# Fitting a minibinder to formiminotetrahydrofolate cyclodeaminase

This site on bacterial formiminotetrahydrofolate cyclodeaminase posed a mixed chemical problem. Exposed hydrophobic side chains lay beside a lysine-rich loop, and each lysine offered both a positive charge and a nonpolar stem. A helical minibinder of 68 residues had to accommodate both kinds of surface.

Target sequence: MDSRITDYSCNEFARQLSDKVSVPGGGGAAALVGALSMALCSMAGNFTVGKKKYAQYEDELKAILKEADDIRVALLDLVEEDAKMFEPLSKAYSIPKDDPDRNEKLQKATLDALVPPMEMMRMIKRVIELLERMEKIGSVIMVSDVGCGATLAEAALKSASLNVFINTRSLTDKDKALEFESEADAILKEYSQRAAIVFENVDRRLRQ

Starting binder sequence: SEMKRRLMAFLLALFKELRRFDVDAEDVEDVMDDVEDAYEDVENGGDLDEIAKRAAALAARVEEVKRR

Backbone model:
Amino acid sequence: MDSRITDYSCNEFARQLSDKVSVPGGGGAAALVGALSMALCSMAGNFTVGKKKYAQYEDELKAILKEADDIRVALLDLVEEDAKMFEPLSKAYSIPKDDPDRNEKLQKATLDALVPPMEMMRMIKRVIELLERMEKIGSVIMVSDVGCGATLAEAALKSASLNVFINTRSLTDKDKALEFESEADAILKEYSQRAAIVFENVDRRLRQ
Amino acid sequence: SEMKRRLMAFLLALFKELRRFDVDAEDVEDVMDDVEDAYEDVENGGDLDEIAKRAAALAARVEEVKRR
Repeated sequence: MDSRITDYSCNEFARQLSDKVSVPGGGGAAALVGALSMALCSMAGNFTVGKKKYAQYEDELKAILKEADDIRVALLDLVEEDAKMFEPLSKAYSIPKDDPDRNEKLQKATLDALVPPMEMMRMIKRVIELLERMEKIGSVIMVSDVGCGATLAEAALKSASLNVFINTRSLTDKDKALEFESEADAILKEYSQRAAIVFENVDRRLRQ
Repeated sequence: SEMKRRLMAFLLALFKELRRFDVDAEDVEDVMDDVEDAYEDVENGGDLDEIAKRAAALAARVEEVKRR
């Protein structure tokens, strides 16, 4: 019996995502795609580390692989953390509009719901940085998997950002909304382009 | 050139076939390393006729791995 959404088979996760159910949703999908992106970086690294040809990068490759393992697990955990925010937010929206406590409870639930997608963006930023390095130092025959990881990371980043902005638009605390939006916008602006460049480098290399 | 693209695709296919075995086994690792070296040499503009001969020899080594 499944106790975690990420313990589902790929078939069941996709089926549930496609269905009329509360969770998983777009945020969970973004976290999962981010984890797959990190796994592709790890795969390239695992086929690189320990090889005499790449010995000059051995310590760095080991460090990348260690951090990538942590990030992959953390992104999978965020699928579940994102799902946990659904019920409090749903309950807050169900409070009658004339209830004097409604706004306060809705604002708290909205702030709580922003935490997982912001963490997704921070982690995917790091995924992209590691993919950039793996493109440069990883096994030359594994480069297509690095490129695949880069385009998945870009998609995951953009998807996570939508989950930030859908919630910040509902915040009445405009200073707090600006904090989240400024960080999300800065990451999105820089790292979408950096991920796209990694993909384009790999694509160009393969077409030569 | 068409020969370059065909040779890189062939070497990549050999590499992917080898991934189906115990990649930590020394004999598998050795063939994979040699396939990767040939692939990089094509990418860097090496002598395609010479590398094609290497690729044929590598294919024979891959068949040996498959038979064990």

In the starting design, helix 1 rested L12 and F15 against target I141, with F15 also reaching target M142. Binder R19, V23 and M32 gathered around target F47. Helix 2 laid Y39 on target V140 and I141 and presented a row of acids to target K51, K53, Y54, S139 and R205.

All structures and binding effects here were a prediction model's plausible guesses, and none was measured. Each trial was compared with the baseline, the best design up to that point.

## Trial 1

With L12->M/R19->K/F21->Q, predicted binding was essentially unchanged. In helix 1, methionine took over the contact with target I141 and lysine the one with target F47, suggesting that similar aliphatic chains could serve. Loop position 21 stayed off the interface. The starting design remained the baseline.

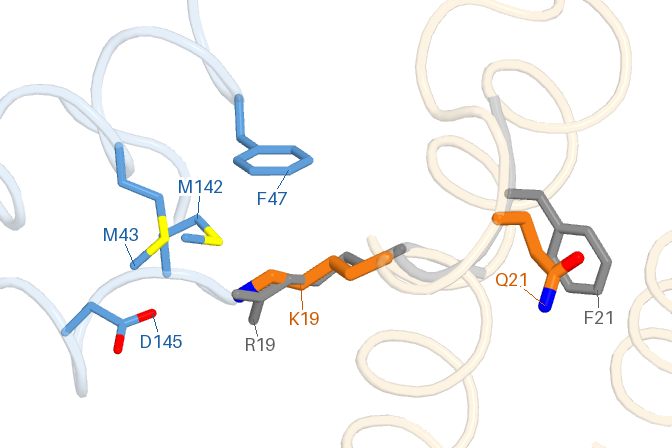
R19->K/F21->Q with target M43, F47, M142 and D145; close-ups show old side chains in gray, new ones in orange and target residues in blue. These views use one predicted model apiece and draw its polar contacts as dashes; the discussion ignores those that don't recur across predictions.

## Trial 2

The binder substitutions F15->Y/K53->R/A60->E left predicted binding about the same and were not kept. Tyrosine covered target I141 and M142 as phenylalanine had, so its hydroxyl seemed tolerated. The other two positions, in helix 3, made no stable contact.

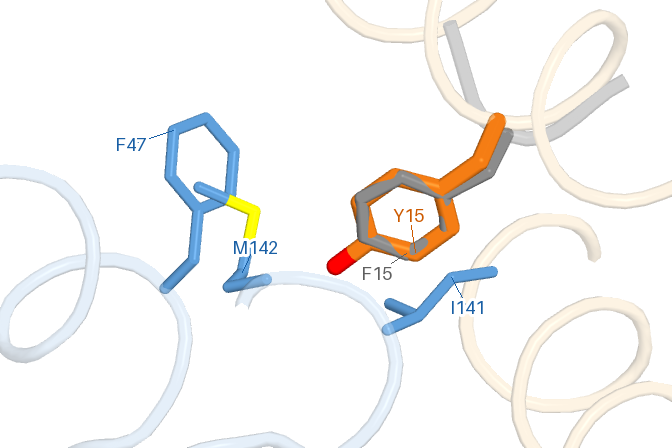
F15->Y with target F47, I141 and M142.

## Trial 3

E36->N/E40->F was predicted to strengthen binding and became the baseline. In helix 2, N36 kept a hydrogen bond to target S139 but left target Y54, V140 and I141 to lie against target K51. F40 traded a salt bridge to target K53 and a contact with target V140 for packing against target K53 and Y54.

Binder D33 and D37 lost their original salt bridges, and D33 now hydrogen-bonded to the backbone of target K52. The lysine loop may have suited close packing better than additional charge, although neither substitution was tested alone.

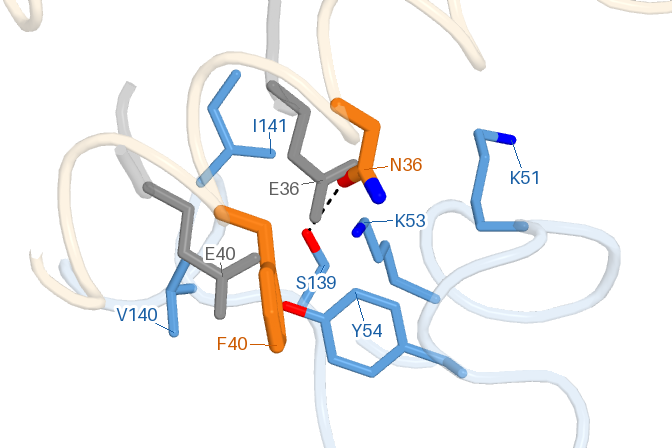
E36->N/E40->F with target K51, K53, Y54 and S139.

## Trial 4

F15->S/Y39->N/E43->Q was strongly disfavored by the calculation, which found no reliable binding mode. The baseline's rings at 15 and 39 had together covered target F47, V140, I141 and M142, while E43 had paired with target R205. Neutral polar replacements probably sacrificed both hydrophobic cover and charge pairing.

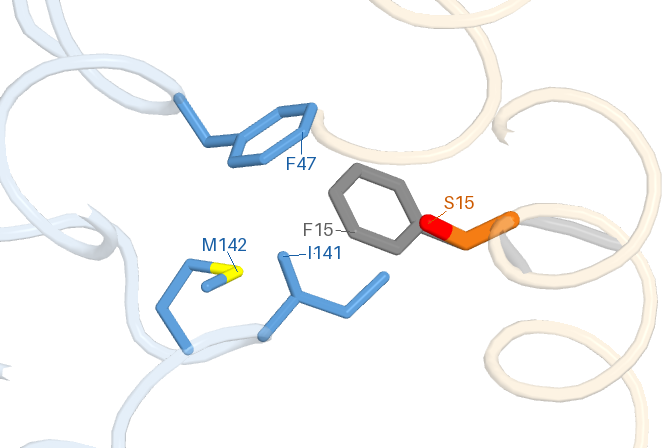
F15->S, laid onto the baseline pose, with target F47, I141 and M142.

## Trial 5

K16->E/N36->D/F40->E was predicted to weaken binding greatly. D36 and E40 both formed salt bridges with target K53, while position 16 stayed out of contact. However, the ring against target Y54 was gone, and binder D33 released target K52. The new ion pairs apparently could not compensate.

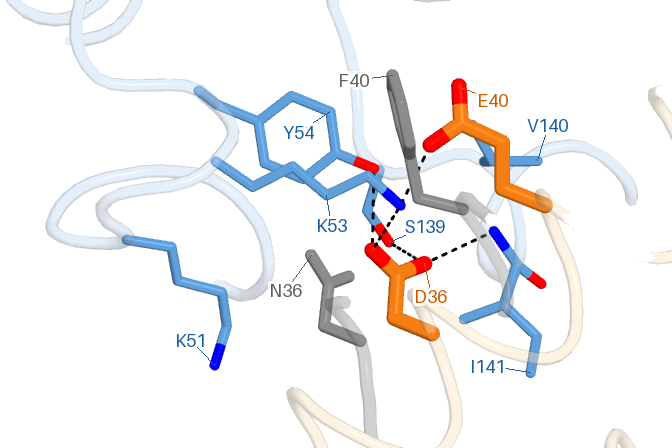
N36->D/F40->E with target K51, K53, Y54 and S139.

## Trial 6

For L11->S/F15->W/D37->F, predicted binding was sharply reduced, and the binder could not be placed with confidence. D37 had paired with target K52 and leaned on target K53, so losing it may have mattered. Serine at 11, where leucine had only grazed target I141, may have loosened the binder's fold. The larger ring at 15 could not be judged separately.

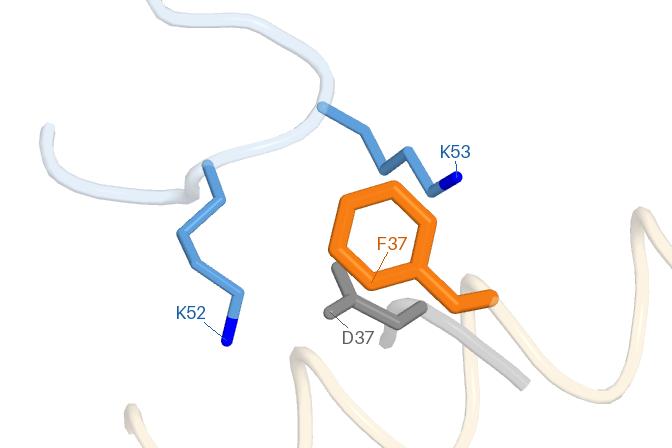
D37->F, laid onto the baseline pose, with target K52 and K53.

## Trial 7

R5->Q/F15->Y/N36->D was predicted to diminish binding substantially. Q5 gained a hydrogen bond to the backbone of target R207, but Y15 lost touch with target F47. As in trial 5, D36 turned to target K53 and Y54 while binder D33 left target K52. The repetition suggested that an acid at 36 promoted a less favorable fit to the loop.

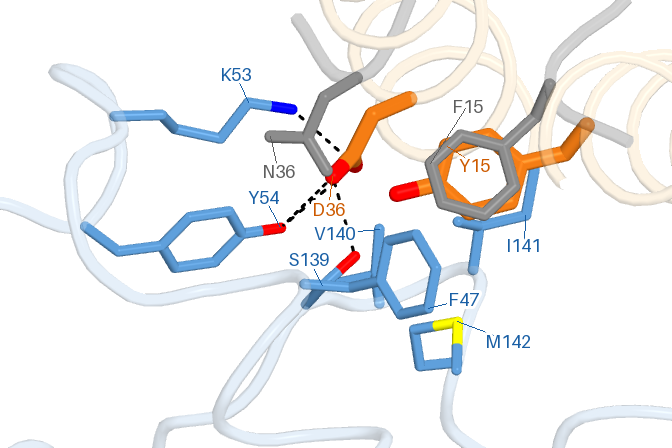
N36->D/F15->Y with target F47, K53, Y54 and I141.

## Trial 8

The calculation disfavored F21->G/N36->E/F40->S/R67->N. E36 recovered its starting contacts, and S40 hydrogen-bonded to target K53 but offered little packing surface. Binder D33 again lost the backbone of target K52, and F15 lost target F47. Positions 21 and 67 made no stable contact, so the helix 2 pair seemed the likelier cause.

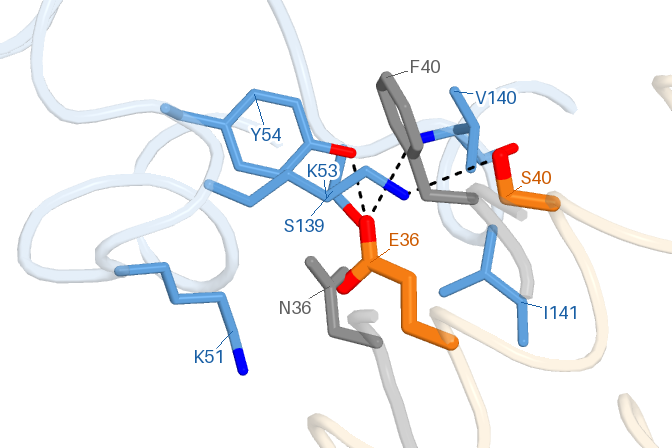
N36->E/F40->S with target K51, K53, Y54 and S139.

## Trial 9

L11->V/R19->F/V35->F/F40->M greatly reduced predicted binding, leaving no dependable pose. It removed the ring against target K53 and Y54 and the flexible arginine on target F47. Phenylalanine at 35, where valine had only brushed target I141, may also have crowded the helices.

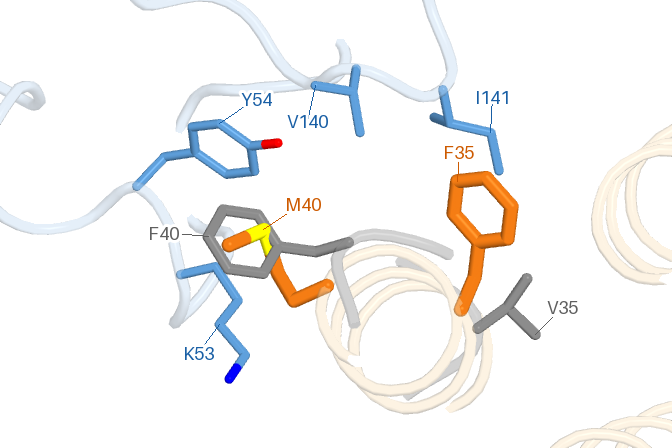
F40->M/V35->F, laid onto the baseline pose, with target K53, Y54, V140 and I141.

## Trial 10

M8->F/F15->W/R19->K/D24->E was predicted to boost binding, and all four substitutions were carried forward. W15 retained target F47, I141 and M142 and also reached target K51. K19 stayed on target F47, positions 8 and 24 stayed off the interface, and binder R5 gained a hydrogen bond to the backbone of target R207.

An indole spanning the hydrophobic patch and the lysine loop was a plausible, though unisolated, explanation. Tryptophan's presence here also pointed to the other substitutions as the problem in trial 6.

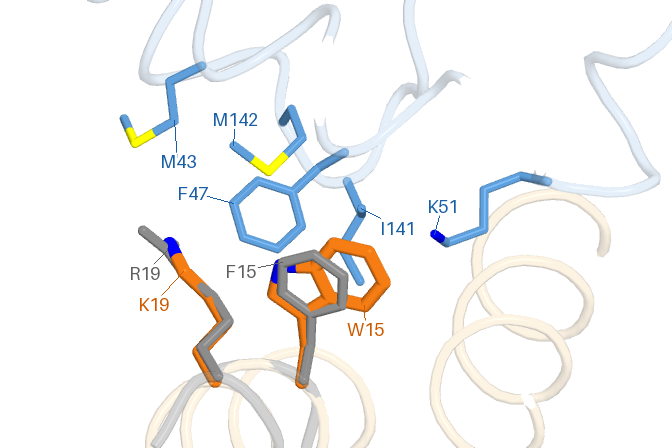
F15->W/R19->K with target F47, K51, I141 and M142.

## Trial 11

D33->T/D34->T was predicted to weaken binding severely, and no trustworthy complex emerged. Both aspartates had formed salt bridges with target K52, and D33 had also held its backbone. Threonine is uncharged and a poor helix former, so electrostatics and helix 2 itself may both have suffered.

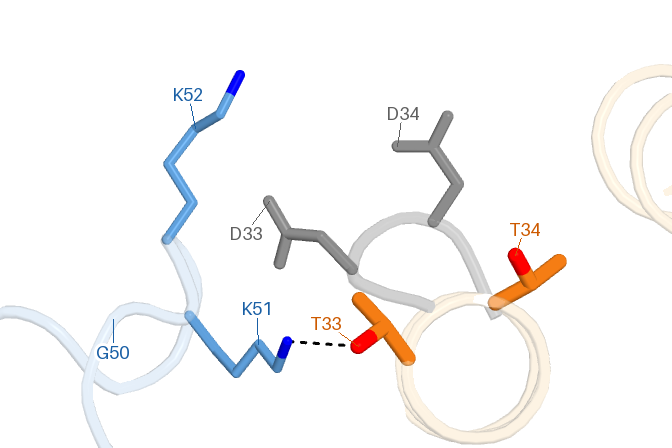
D33->T/D34->T with target G50, K51 and K52.

## Trial 12

Predicted binding was about level after W15->Y/K19->M/F21->R/V42->L, so the baseline stood. Y15 kept target F47, K51 and I141 but lost target M142, which M19 picked up, perhaps in compensation. Positions 21 and 42 made no stable contact. Binder R5 lost its hydrogen bonds to the target backbone without evident net cost.

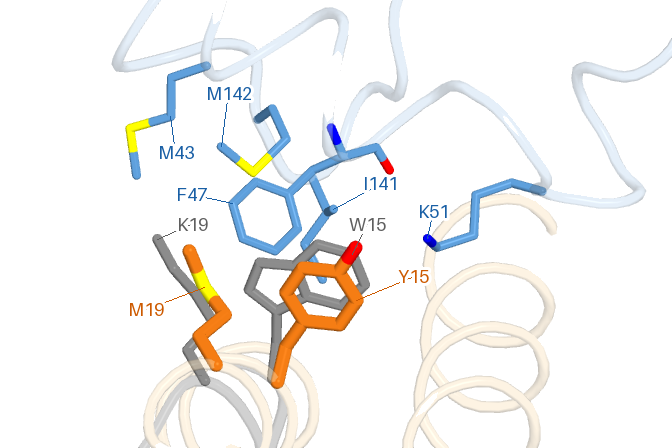
W15->Y/K19->M with target F47, K51, I141 and M142.

## Trial 13

K19->E/F40->V was heavily disfavored by the calculation, with the binder's placement left uncertain. Valine was probably too short to cover target K53 and Y54, and glutamate offered target F47 less nonpolar chain than lysine had. Either could have contributed.

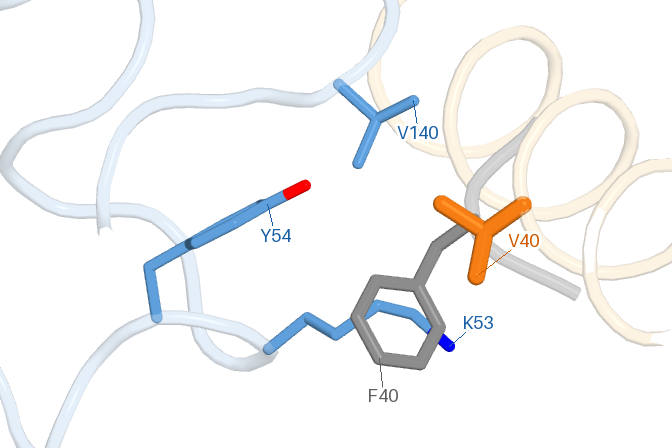
F40->V with target K53, Y54 and V140.

## Trial 14

L11->M/K19->E/D37->S was predicted to diminish binding sharply and gave no credible pose. Serine could not reproduce the salt bridge from D37 to target K52, whereas position 11 had been marginal to the interface. Glutamate at 19 and loss of D37 had each now accompanied two large drops, though never alone.

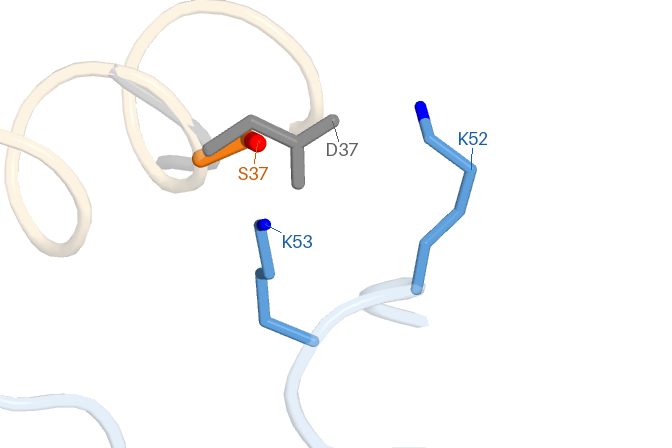
D37->S, laid onto the baseline pose, with target K52 and K53.

## Trial 15

F21->Q/E26->P/R67->N was favored by the calculation and became the baseline. None of these positions held a stable target contact before or after, so contacts did not explain the gain. Proline near the start of helix 2 may have steadied the backbone.

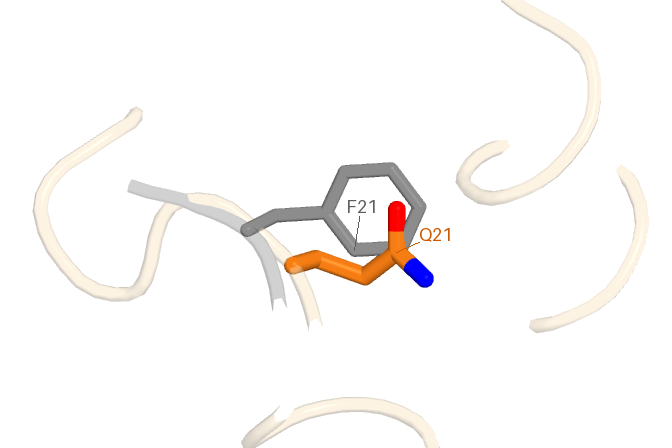
F21->Q, with no target residue near enough to be drawn.

## Trial 16

With binder substitutions L12->N/W15->M/A52->G, predicted binding fell steeply and the pose became unreliable. Methionine lacked the broad face that had spanned target F47, K51, I141 and M142. Asparagine put a polar group near target I141, and glycine may have destabilized helix 3.

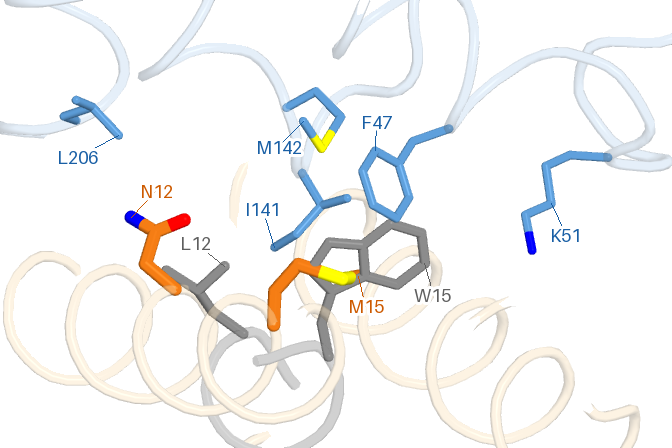
W15->M/L12->N with target F47, K51, I141, M142 and L206.

## Trial 17

W15->Y/N36->E was predicted to weaken binding greatly. Y15 lost target F47 and K51, while E36 hydrogen-bonded to target Y54 and S139. Binder D33 once more abandoned target K52 for a salt bridge with target K51. Because tyrosine had been tolerated in trial 12, the acid at 36 was the stronger suspect.

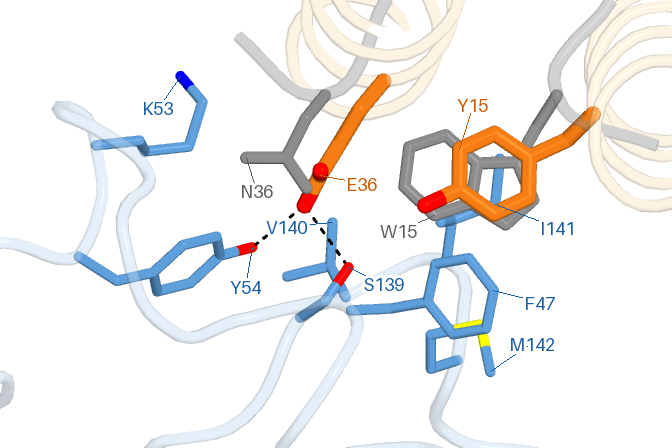
N36->E/W15->Y with target F47, Y54, S139 and I141.

## Trial 18

The calculation strongly disfavored D33->L/N36->E/F40->L/E43->K and settled on no convincing pose. Leucines replaced the aspartate holding target K52 and the ring on target K53 and Y54. An acid returned to 36, and lysine at 43 probably repelled target R205.

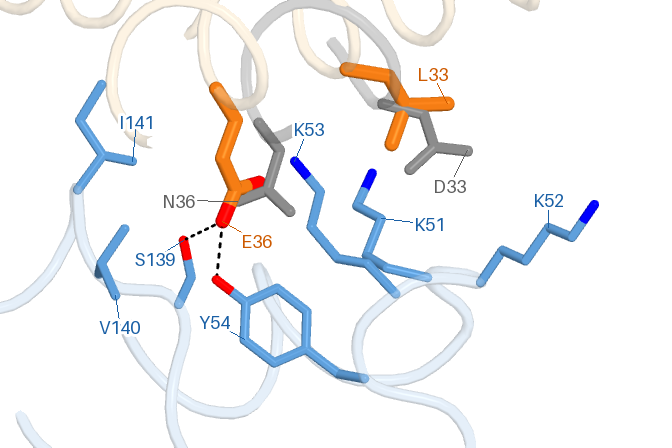
N36->E/D33->L with target K51, K52, K53 and Y54.

## The resulting design

The best design came from trial 15 and combined its substitutions with those of trials 3 and 10. Its predicted binding was greatly improved over the start, and its interface was modelled with confidence.

Final binder sequence: SEMKRRLFAFLLALWKELKRQDVEAPDVEDVMDDVNDAYFDVENGGDLDEIAKRAAALAARVEEVKNR

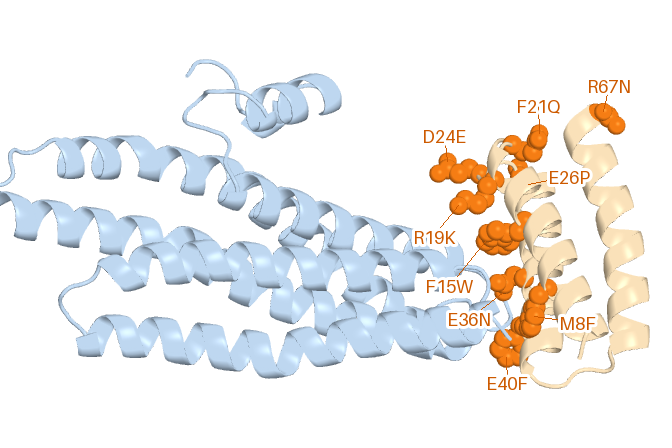
The final complex, with the target in pale blue, the binder in pale orange and side chains that differ from the start as orange spheres.

## What this target wanted

On the hydrophobic patch, the predictions favored an aromatic ring at binder position 15, with tryptophan spanning target F47, K51, I141 and M142. Position 19 accepted a long, flexible arginine, lysine or methionine against target F47, alongside binder V23 and M32. Binder Y39 covered target V140 and I141.

Along helix 2, they favored aspartates at 33, 34 and 37 around target K52, a neutral asparagine at 36 bonded to target S139, and phenylalanine at 40 against target K53 and Y54. Binder D41 and E43 added salt bridges to target K53 and R205, respectively.

The predictions argued against an acid at 19 or 36, a nonaromatic residue at 15 or 40, and removal of the aspartates facing target K52, although all of this was inferred from grouped substitutions. Extra negative charge near the lysines was no guarantee of better predicted binding: the favored designs placed acids selectively and gave the lysine stems a ring to lie against.